# Antibody substitutions against a phage minor tail protein

A proline flanked by two threonines marks a loop on the target, the minor tail protein of an unclassified Caudoviricetes phage. The binder is an antibody Fv that faces this loop.

Target sequence: MGYTYTDFAGLRVPDENAADDVPADLSFLAEQLDTALVLKATTVADRDSKFYDAPSGVICVVRATPSGTVSGVYIKTGNEGTATWGTLWEPPSALELTQITLNDQFTTRGTPTYDPGVYREPGGIFAQMSGAIVRVDGGQIASSSVIGYLPSGFLPLRPANDFAVAITSSSTYTTSEPKVSLSGDGTITYYGTPTNWVGFDSIRYFLAQS

Starting design: VH: QVQLQESGPGLVKPSETLSLTCTVSGFSVSDDNLHWVRQAPGKGLEWLGVIEFDGDEHYNTPFTSRLTISVDTSKNQFSLKLSSVTAADTAVYYCARQDYFNDFHWGQGTLVTVSS VL: EIVLTQSPDFQSVTPKEKVTITCRASQSVKKRLHWYQQKPDQSPKLLIKHASYSQSGIPSRFSGSGSGTDFTLTINSLEAEDAATYYCQQLYSFPITFGQGTKLEIK

Computed backbone of the complex, before any changes:
């Protein structure tokens, strides 16, 4: 009696048979929109504070000013009374390399350009390693060598992960493929023919969910 | 068996371009990191820049606008060009090779004097 | 930029004595610090890489130690031929930098 509904959001609108009460109709429309709109905040702290009691599923755009650069887009994954948000999008930016902890036997191959480390990809699902290592004594990296450890917050989702890796170029063909294993506790181990250096650029893995 | 030798003019006029070449043997210029370092008379070592085995270049901050390092793989050489020189650029210039084990090998150095 | 400060600037030493030269970095360079020897009118010669590992052919009297910000080059029994200027170098961060040098003379 007296109402129709919009095609996409299902918003109630008065029709030609509705009562003549503009303030009530406007108030009802505003209440319908309050949880259907893309919400705005100036910082993630502002998002967490203002929308603490918002239901799961609301979307928030964060930017310092209305005409400013968007610093992120988020979806509330927690229920009312939480500050739990998932990242939908963040702008491409200079990714920060978090260095891995190397065992004392190893160091960066060459210059700081090759510093071994890991990047967190946008969305928080994947990490990407980069860099390369050599032995500090100039010897070869043997199979089963523990290279080092992933930093806190970069542990793999799965307890065992193997990746084909680049090693020293050689005219000698081998039957064992070089690999790096990442264990669930973050241990990084090389397997393969002894080699002068090991590169990590091929390694992209699922991060543990926390 | 690794050897590096700097060559170029020992005298350069102010405002001109200093050009040096490092000729190497015992390794390929395409395999290693190639540095230039200088030392003013009576002073310490000053790193100028590097061209890495993959072609990436890094220069010390005061030189970013006037220094170029380049490689000629067919001649197994790498080069330095420093534009707009002044008397402050008078120094002994060294080329150096860094392999992926981080062993460093240096040329004998060449004195370049900037004078009119 | 990482500043490397060596100590002392100059030292006159009797042969056969132990000599210690220090290098302090303005921030951690972990173990990415090298030591060079430079004799008059000669090019620098790499002595120690990665804080403590000798390049091939370096006499065993030379040793290095340290990590992070504080590093030491030690000459355990000084020879006359060791009269030179010694430099530290960091490869941790661009720009690559050298210490100001430590000149050793023989009494």

Numbering runs sequentially along each chain. Every structure and outcome here reflects a computed view of the interface, not a laboratory measurement. Each round makes one substitution in the current lead, initially the starting design.

## Round 1

Q: Heavy-chain Y100, in CDR-H3, rests against target R109, N196 and W197 and hydrogen-bonds to N196. What would you expect Y100W to do to binding?

A: Weaken it, the prediction says. No reliable pose emerges; the larger ring may fit poorly here.

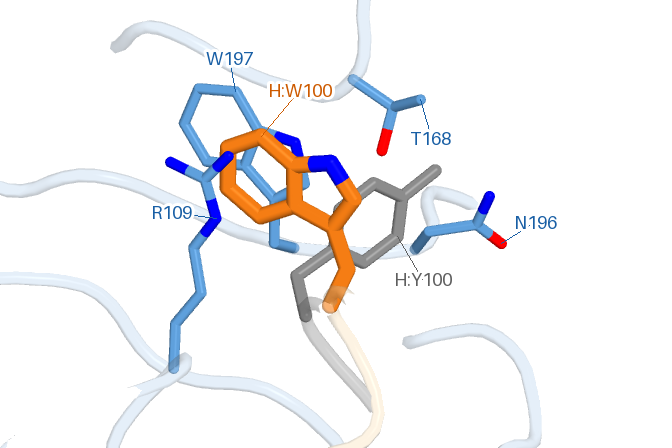
Heavy-chain Y100W overlaid on the earlier pose, with the old side chain gray, the new orange, and target R109, T168, N196 and W197 blue. Each close-up shows one of several predicted models, with close polar atoms joined by dashes; a bond that most other predictions lack is treated as absent in the text.

## Round 2

Q: Light-chain F94, in CDR-L3, lies against target T111 and P112. Would F94M hurt the predicted grip?

A: Yes, modelled binding weakens. The pose is uncertain, but flexible methionine may cover the proline less well than a flat ring.

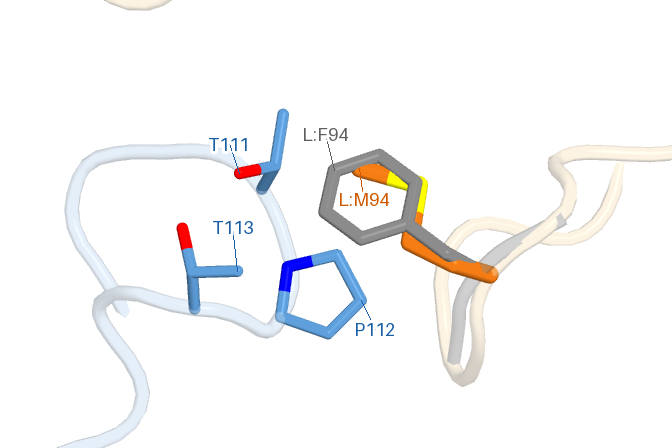
Light-chain F94M with target T111, P112 and T113.

## Round 3

Q: Light-chain Y92, in CDR-L3, only grazes target Q99, P112 and D115. Does Y92W tend to improve or spoil predicted binding?

A: It tends to spoil it. The variant cannot be placed reliably, and tyrosine's faint contacts do not explain the loss.

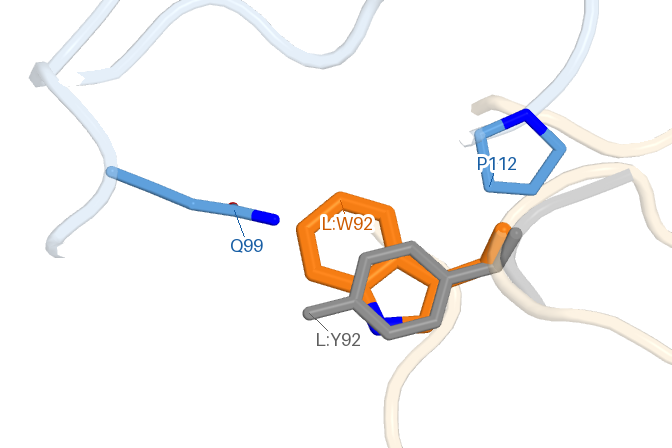
Light-chain Y92W with target Q99 and P112.

## Round 4

Q: Light-chain I96, in CDR-L3, makes no lasting target contact. With I96F, would the modelled binder hold on more firmly?

A: Yes, more firmly, and this becomes the current lead. Phenylalanine reaches target P112, although heavy-chain F53 loses contact with target R109. Aromatic rings pack well against proline, which probably explains the gain.

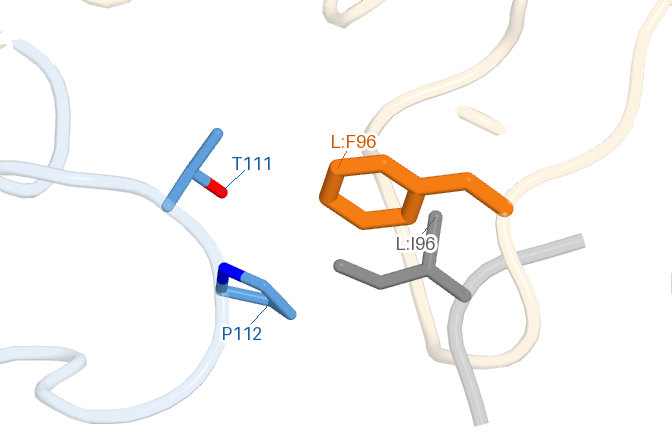
Light-chain I96F with target T111 and P112.

## Round 5

Q: Heavy-chain Y100 keeps its earlier contacts and shares a backbone hydrogen bond with target G110. Would Y100P give a better predicted binder?

A: No, an equivalent one, so it is not kept. Proline touches only target R109, suggesting that tyrosine's other contacts add little overall.

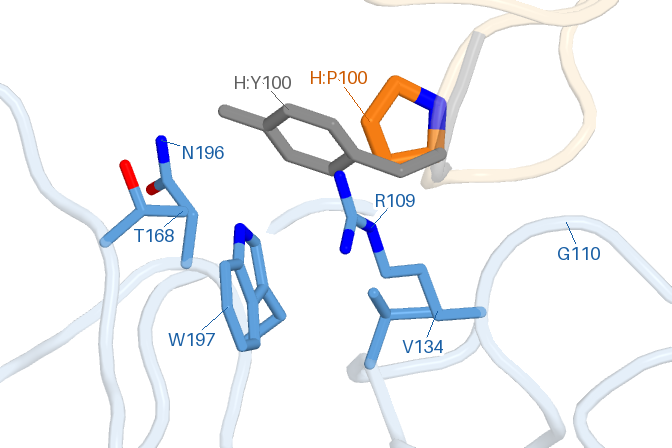
Heavy-chain Y100P with target R109, G110, N196 and W197.

## Round 6

Q: Heavy-chain F101, in CDR-H3, contacts target V134, G138 and N196. What should F101Y do to predicted binding?

A: Probably nothing, so phenylalanine stays. Tyrosine keeps that packing and adds hydrogen bonds to target N196 and the G138 and G139 backbone. These may merely repay the cost of stripping water from its hydroxyl.

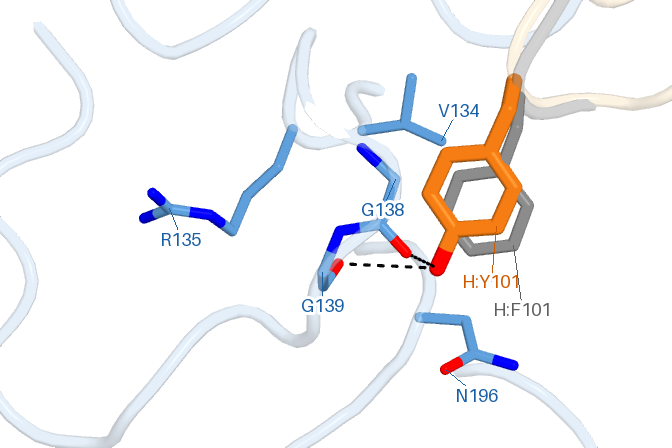
Heavy-chain F101Y with target V134, G138, G139 and N196.

## Round 7

Q: Light-chain H50, in CDR-L2, sits against target T107 and V136 and hydrogen-bonds to the latter's backbone. Would H50N hurt the modelled grip?

A: Yes, predicted binding weakens greatly, leaving no dependable pose. Asparagine can form hydrogen bonds but probably cannot replace the ring's packing.

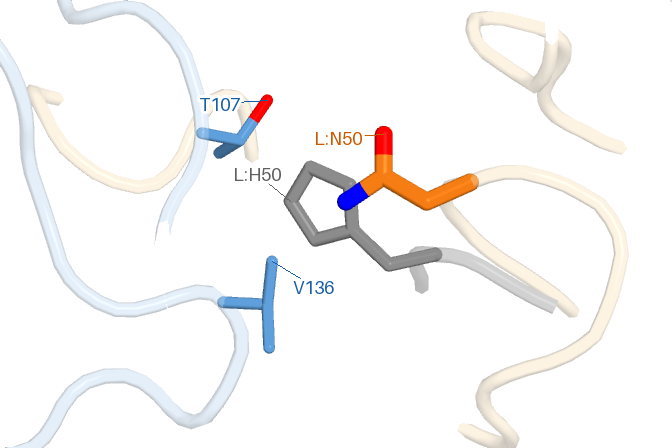
Light-chain H50N with target T107 and V136.

## Round 8

Q: Light-chain K49, in the framework, brushes target V136, D137 and G138. Does K49R improve or spoil computed binding?

A: It spoils it. Arginine adds a hydrogen bond to the target's V136 backbone, so the contacts leave the loss unexplained.

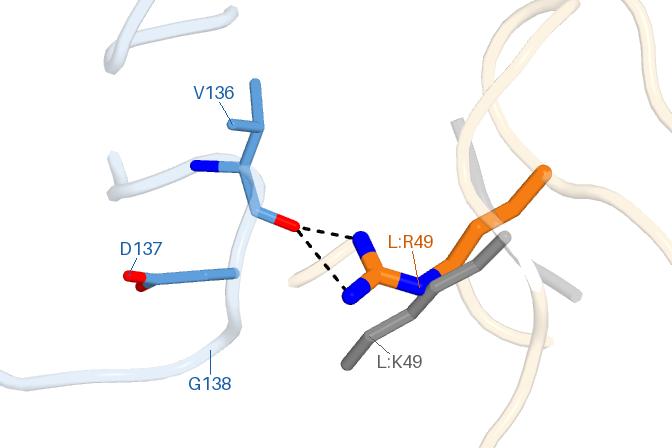
Light-chain K49R with target V136, D137 and G138.

## Round 9

Q: Light-chain F94 rests on target P112 in the current lead. With F94H, would the predicted hold be firmer?

A: No, far less firm, and the pose is unresolved. Since both polar histidine and nonaromatic methionine fall short, this position seems to prefer a nonpolar ring.

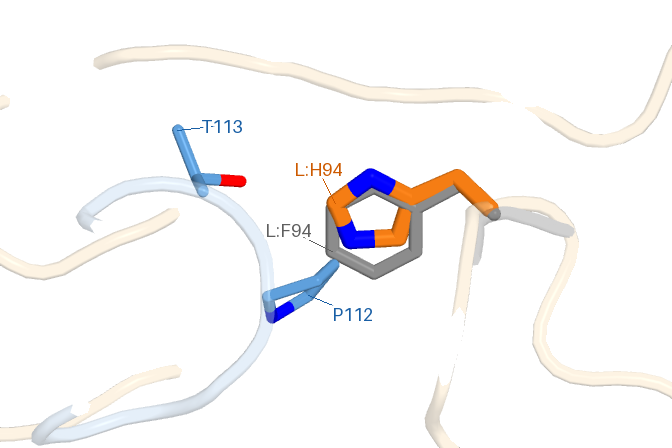
Light-chain F94H with target P112 and T113.

## Round 10

Q: Heavy-chain N102, in CDR-H3, hydrogen-bonds to the target backbone at T108, G110 and T111 and leans on T111. Would N102D give a better predicted binder?

A: No, a far worse one, with no trustworthy pose. Aspartate lacks the amide's hydrogen-bond donor and probably puts negative charge beside backbone carbonyls.

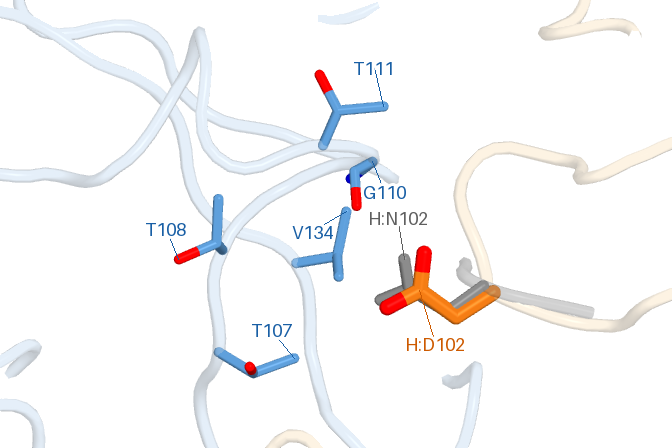
Heavy-chain N102D with target T108, G110 and T111.

## Round 11

Q: Light-chain F96 presses against target P112. What would you expect F96A to do to binding?

A: Weaken it sharply, by the prediction. The contacts are unclear, but the order of phenylalanine, isoleucine and alanine suggests that bulk is needed to reach the proline.

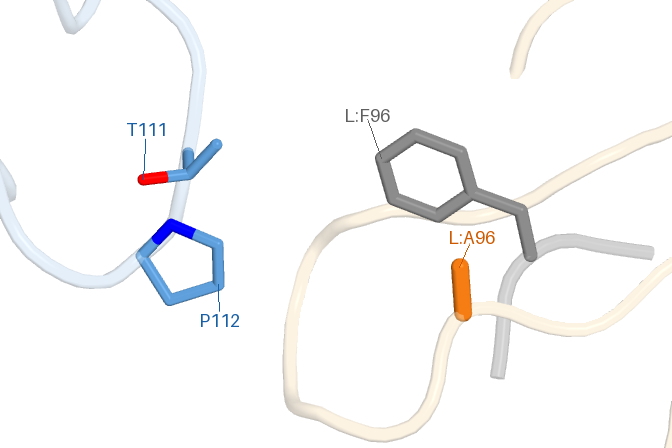
Light-chain F96A with target T111 and P112.

## Round 12

Q: Heavy-chain Y100 still touches target R109, N196 and W197, with hydrogen bonds to G110 and N196. Would Y100E hurt the predicted grip?

A: No, modelled binding improves, making this the current lead. Glutamate keeps both hydrogen bonds and the R109 packing while forming a salt bridge with that arginine. Light-chain K49 also gains a hydrogen bond to the target's V136 backbone. With tryptophan worse and proline neutral, charge pairing seems more useful here than bulk.

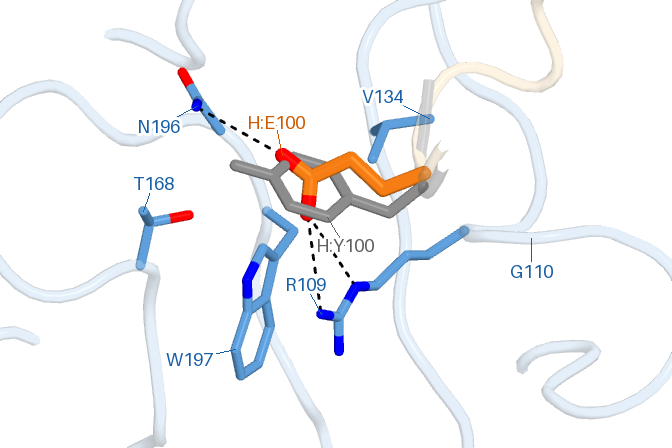
Heavy-chain Y100E with target R109, G110, N196 and W197.

## Round 13

Q: Heavy-chain N33, in CDR-H1, scarcely reaches target G110. Does N33Y improve or spoil predicted binding?

A: It seems to do neither and is not kept. Tyrosine lies against target G110 and hydrogen-bonds to its backbone, but accommodating the ring may offset those gains.

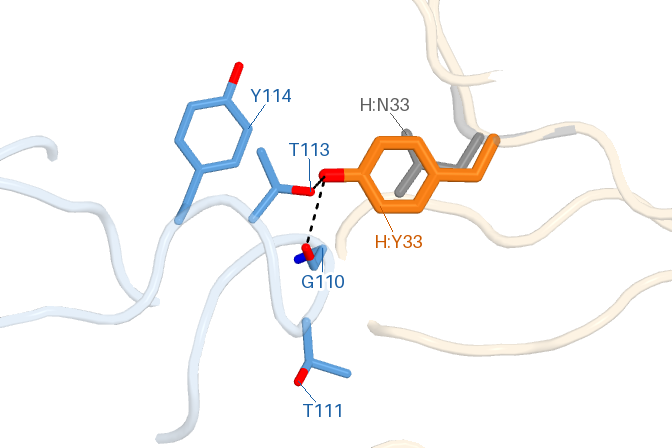
Heavy-chain N33Y with target G110, T111, T113 and Y114.

## Round 14

Q: Heavy-chain D54, in CDR-H2, hydrogen-bonds to target Y114. With D54G, would the modelled binder hold on more firmly?

A: No, about as firmly as before, so aspartate stays. Glycine makes no persistent contact, suggesting that the bond is dispensable.

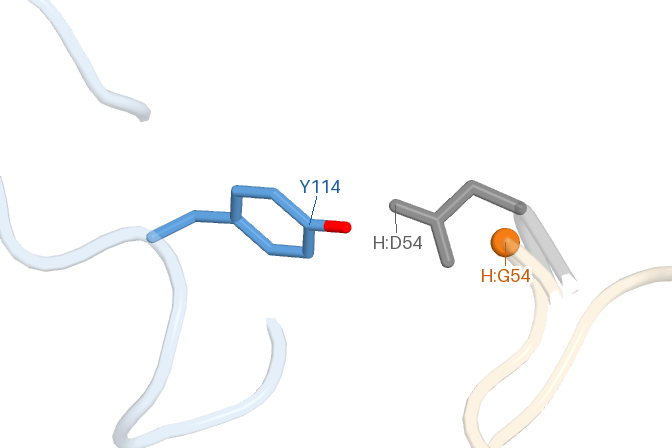
Heavy-chain D54G with target Y114.

## Round 15

Q: Heavy-chain F53, in CDR-H2, leans on target Y114. Would F53M give a better predicted binder?

A: No, an equivalent one, and the current lead stands. Methionine preserves the contact, so a ring seems optional. Meanwhile, heavy-chain N33 gains a hydrogen bond to target T113, and heavy-chain D54 loses its bond to target Y114.

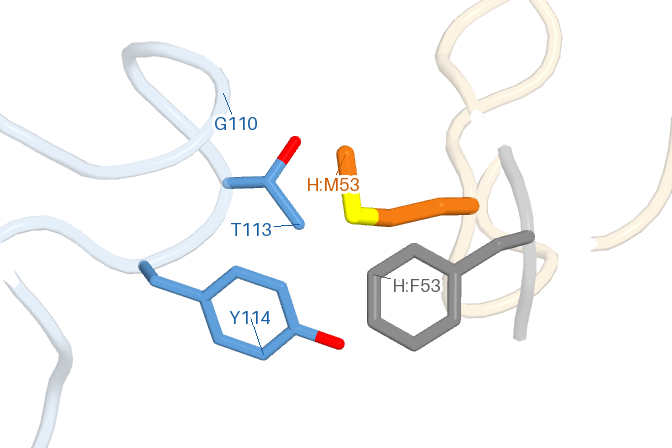
Heavy-chain F53M with target G110, T113 and Y114.

## Round 16

Q: Heavy-chain E52, in CDR-H2, touches and hydrogen-bonds to target T113. What should E52Y do to predicted binding?

A: Weaken it greatly. No convincing pose results; tyrosine may crowd the loop while giving up the carboxylate's hydrogen bond.

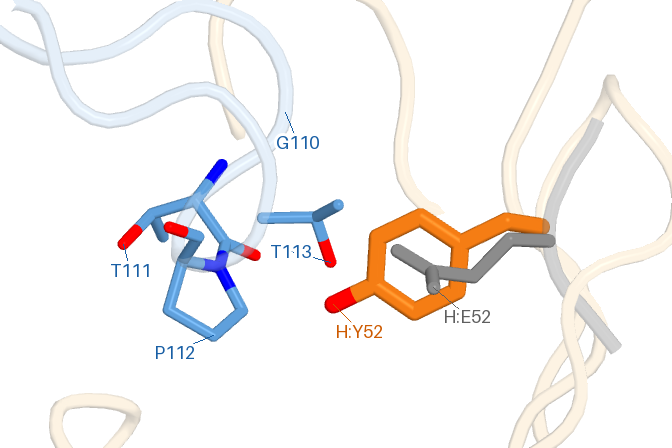
Heavy-chain E52Y overlaid on the earlier pose, with target G110, T111, P112 and T113.

## Round 17

Q: Light-chain K30, in CDR-L1, hydrogen-bonds to target Q99. Would K30E hurt the modelled grip?

A: No, predicted binding improves, and the substitution is kept. Glutamate only skims target Q99, and light-chain R32 loses its hydrogen bond to target T108. These contacts do not explain the gain, though reduced repulsion from neighboring light-chain K31 and R32 might contribute.

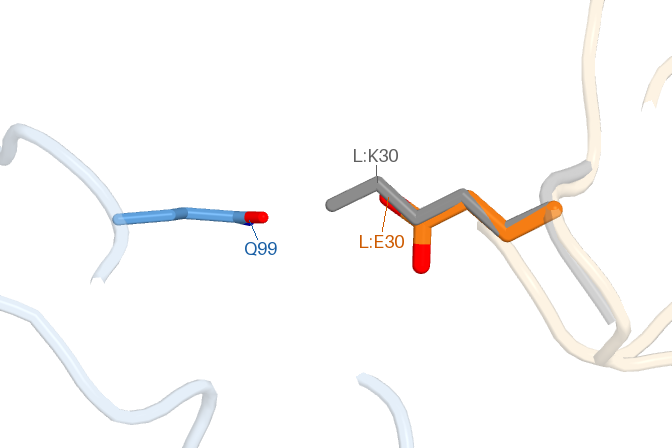
Light-chain K30E with target Q99.

## The resulting design

The best design combines light-chain I96F and K30E with heavy-chain Y100E. It is predicted to bind far better than the start, with moderate confidence in the modelled interface.

Final sequence: VH: QVQLQESGPGLVKPSETLSLTCTVSGFSVSDDNLHWVRQAPGKGLEWLGVIEFDGDEHYNTPFTSRLTISVDTSKNQFSLKLSSVTAADTAVYYCARQDEFNDFHWGQGTLVTVSS VL: EIVLTQSPDFQSVTPKEKVTITCRASQSVEKRLHWYQQKPDQSPKLLIKHASYSQSGIPSRFSGSGSGTDFTLTINSLEAEDAATYYCQQLYSFPFTFGQGTKLEIK

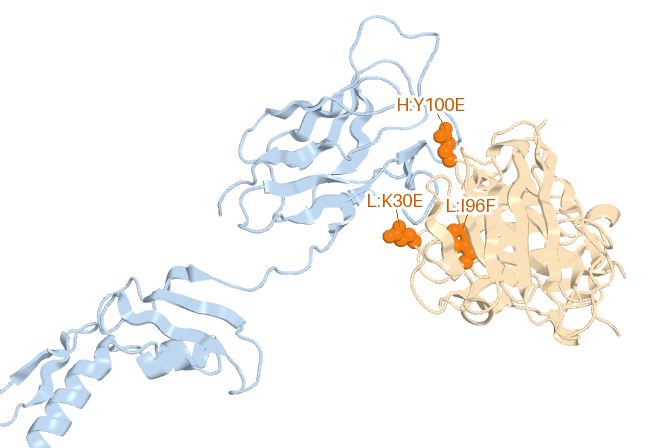
The final complex, with the target pale blue, the binder pale orange, and side chains that differ from the start as orange spheres.

## What this target wants

The predictions favor a binder that surrounds the target loop from R109 to T113. Nonpolar aromatic rings at light-chain 94 and 96 cover target P112, and glutamate at heavy-chain 100 pairs with target R109. A neutral amide at heavy-chain 102 bonds to the loop's backbone, while glutamate at heavy-chain 52 meets target T113. Beyond the loop, the predictions prefer histidine at light-chain 50, against target V136, and glutamate over lysine at light-chain 30.

Heavy-chain 33, 53, 54 and 101 tolerate the substitutions tried, and extra hydrogen bonds alone do not ensure a predicted gain. The predictions disfavor added bulk at heavy-chain 52 and 100 or light-chain 49 and 92, negative charge at heavy-chain 102, and loss of ring packing at light-chain 50, 94 or 96.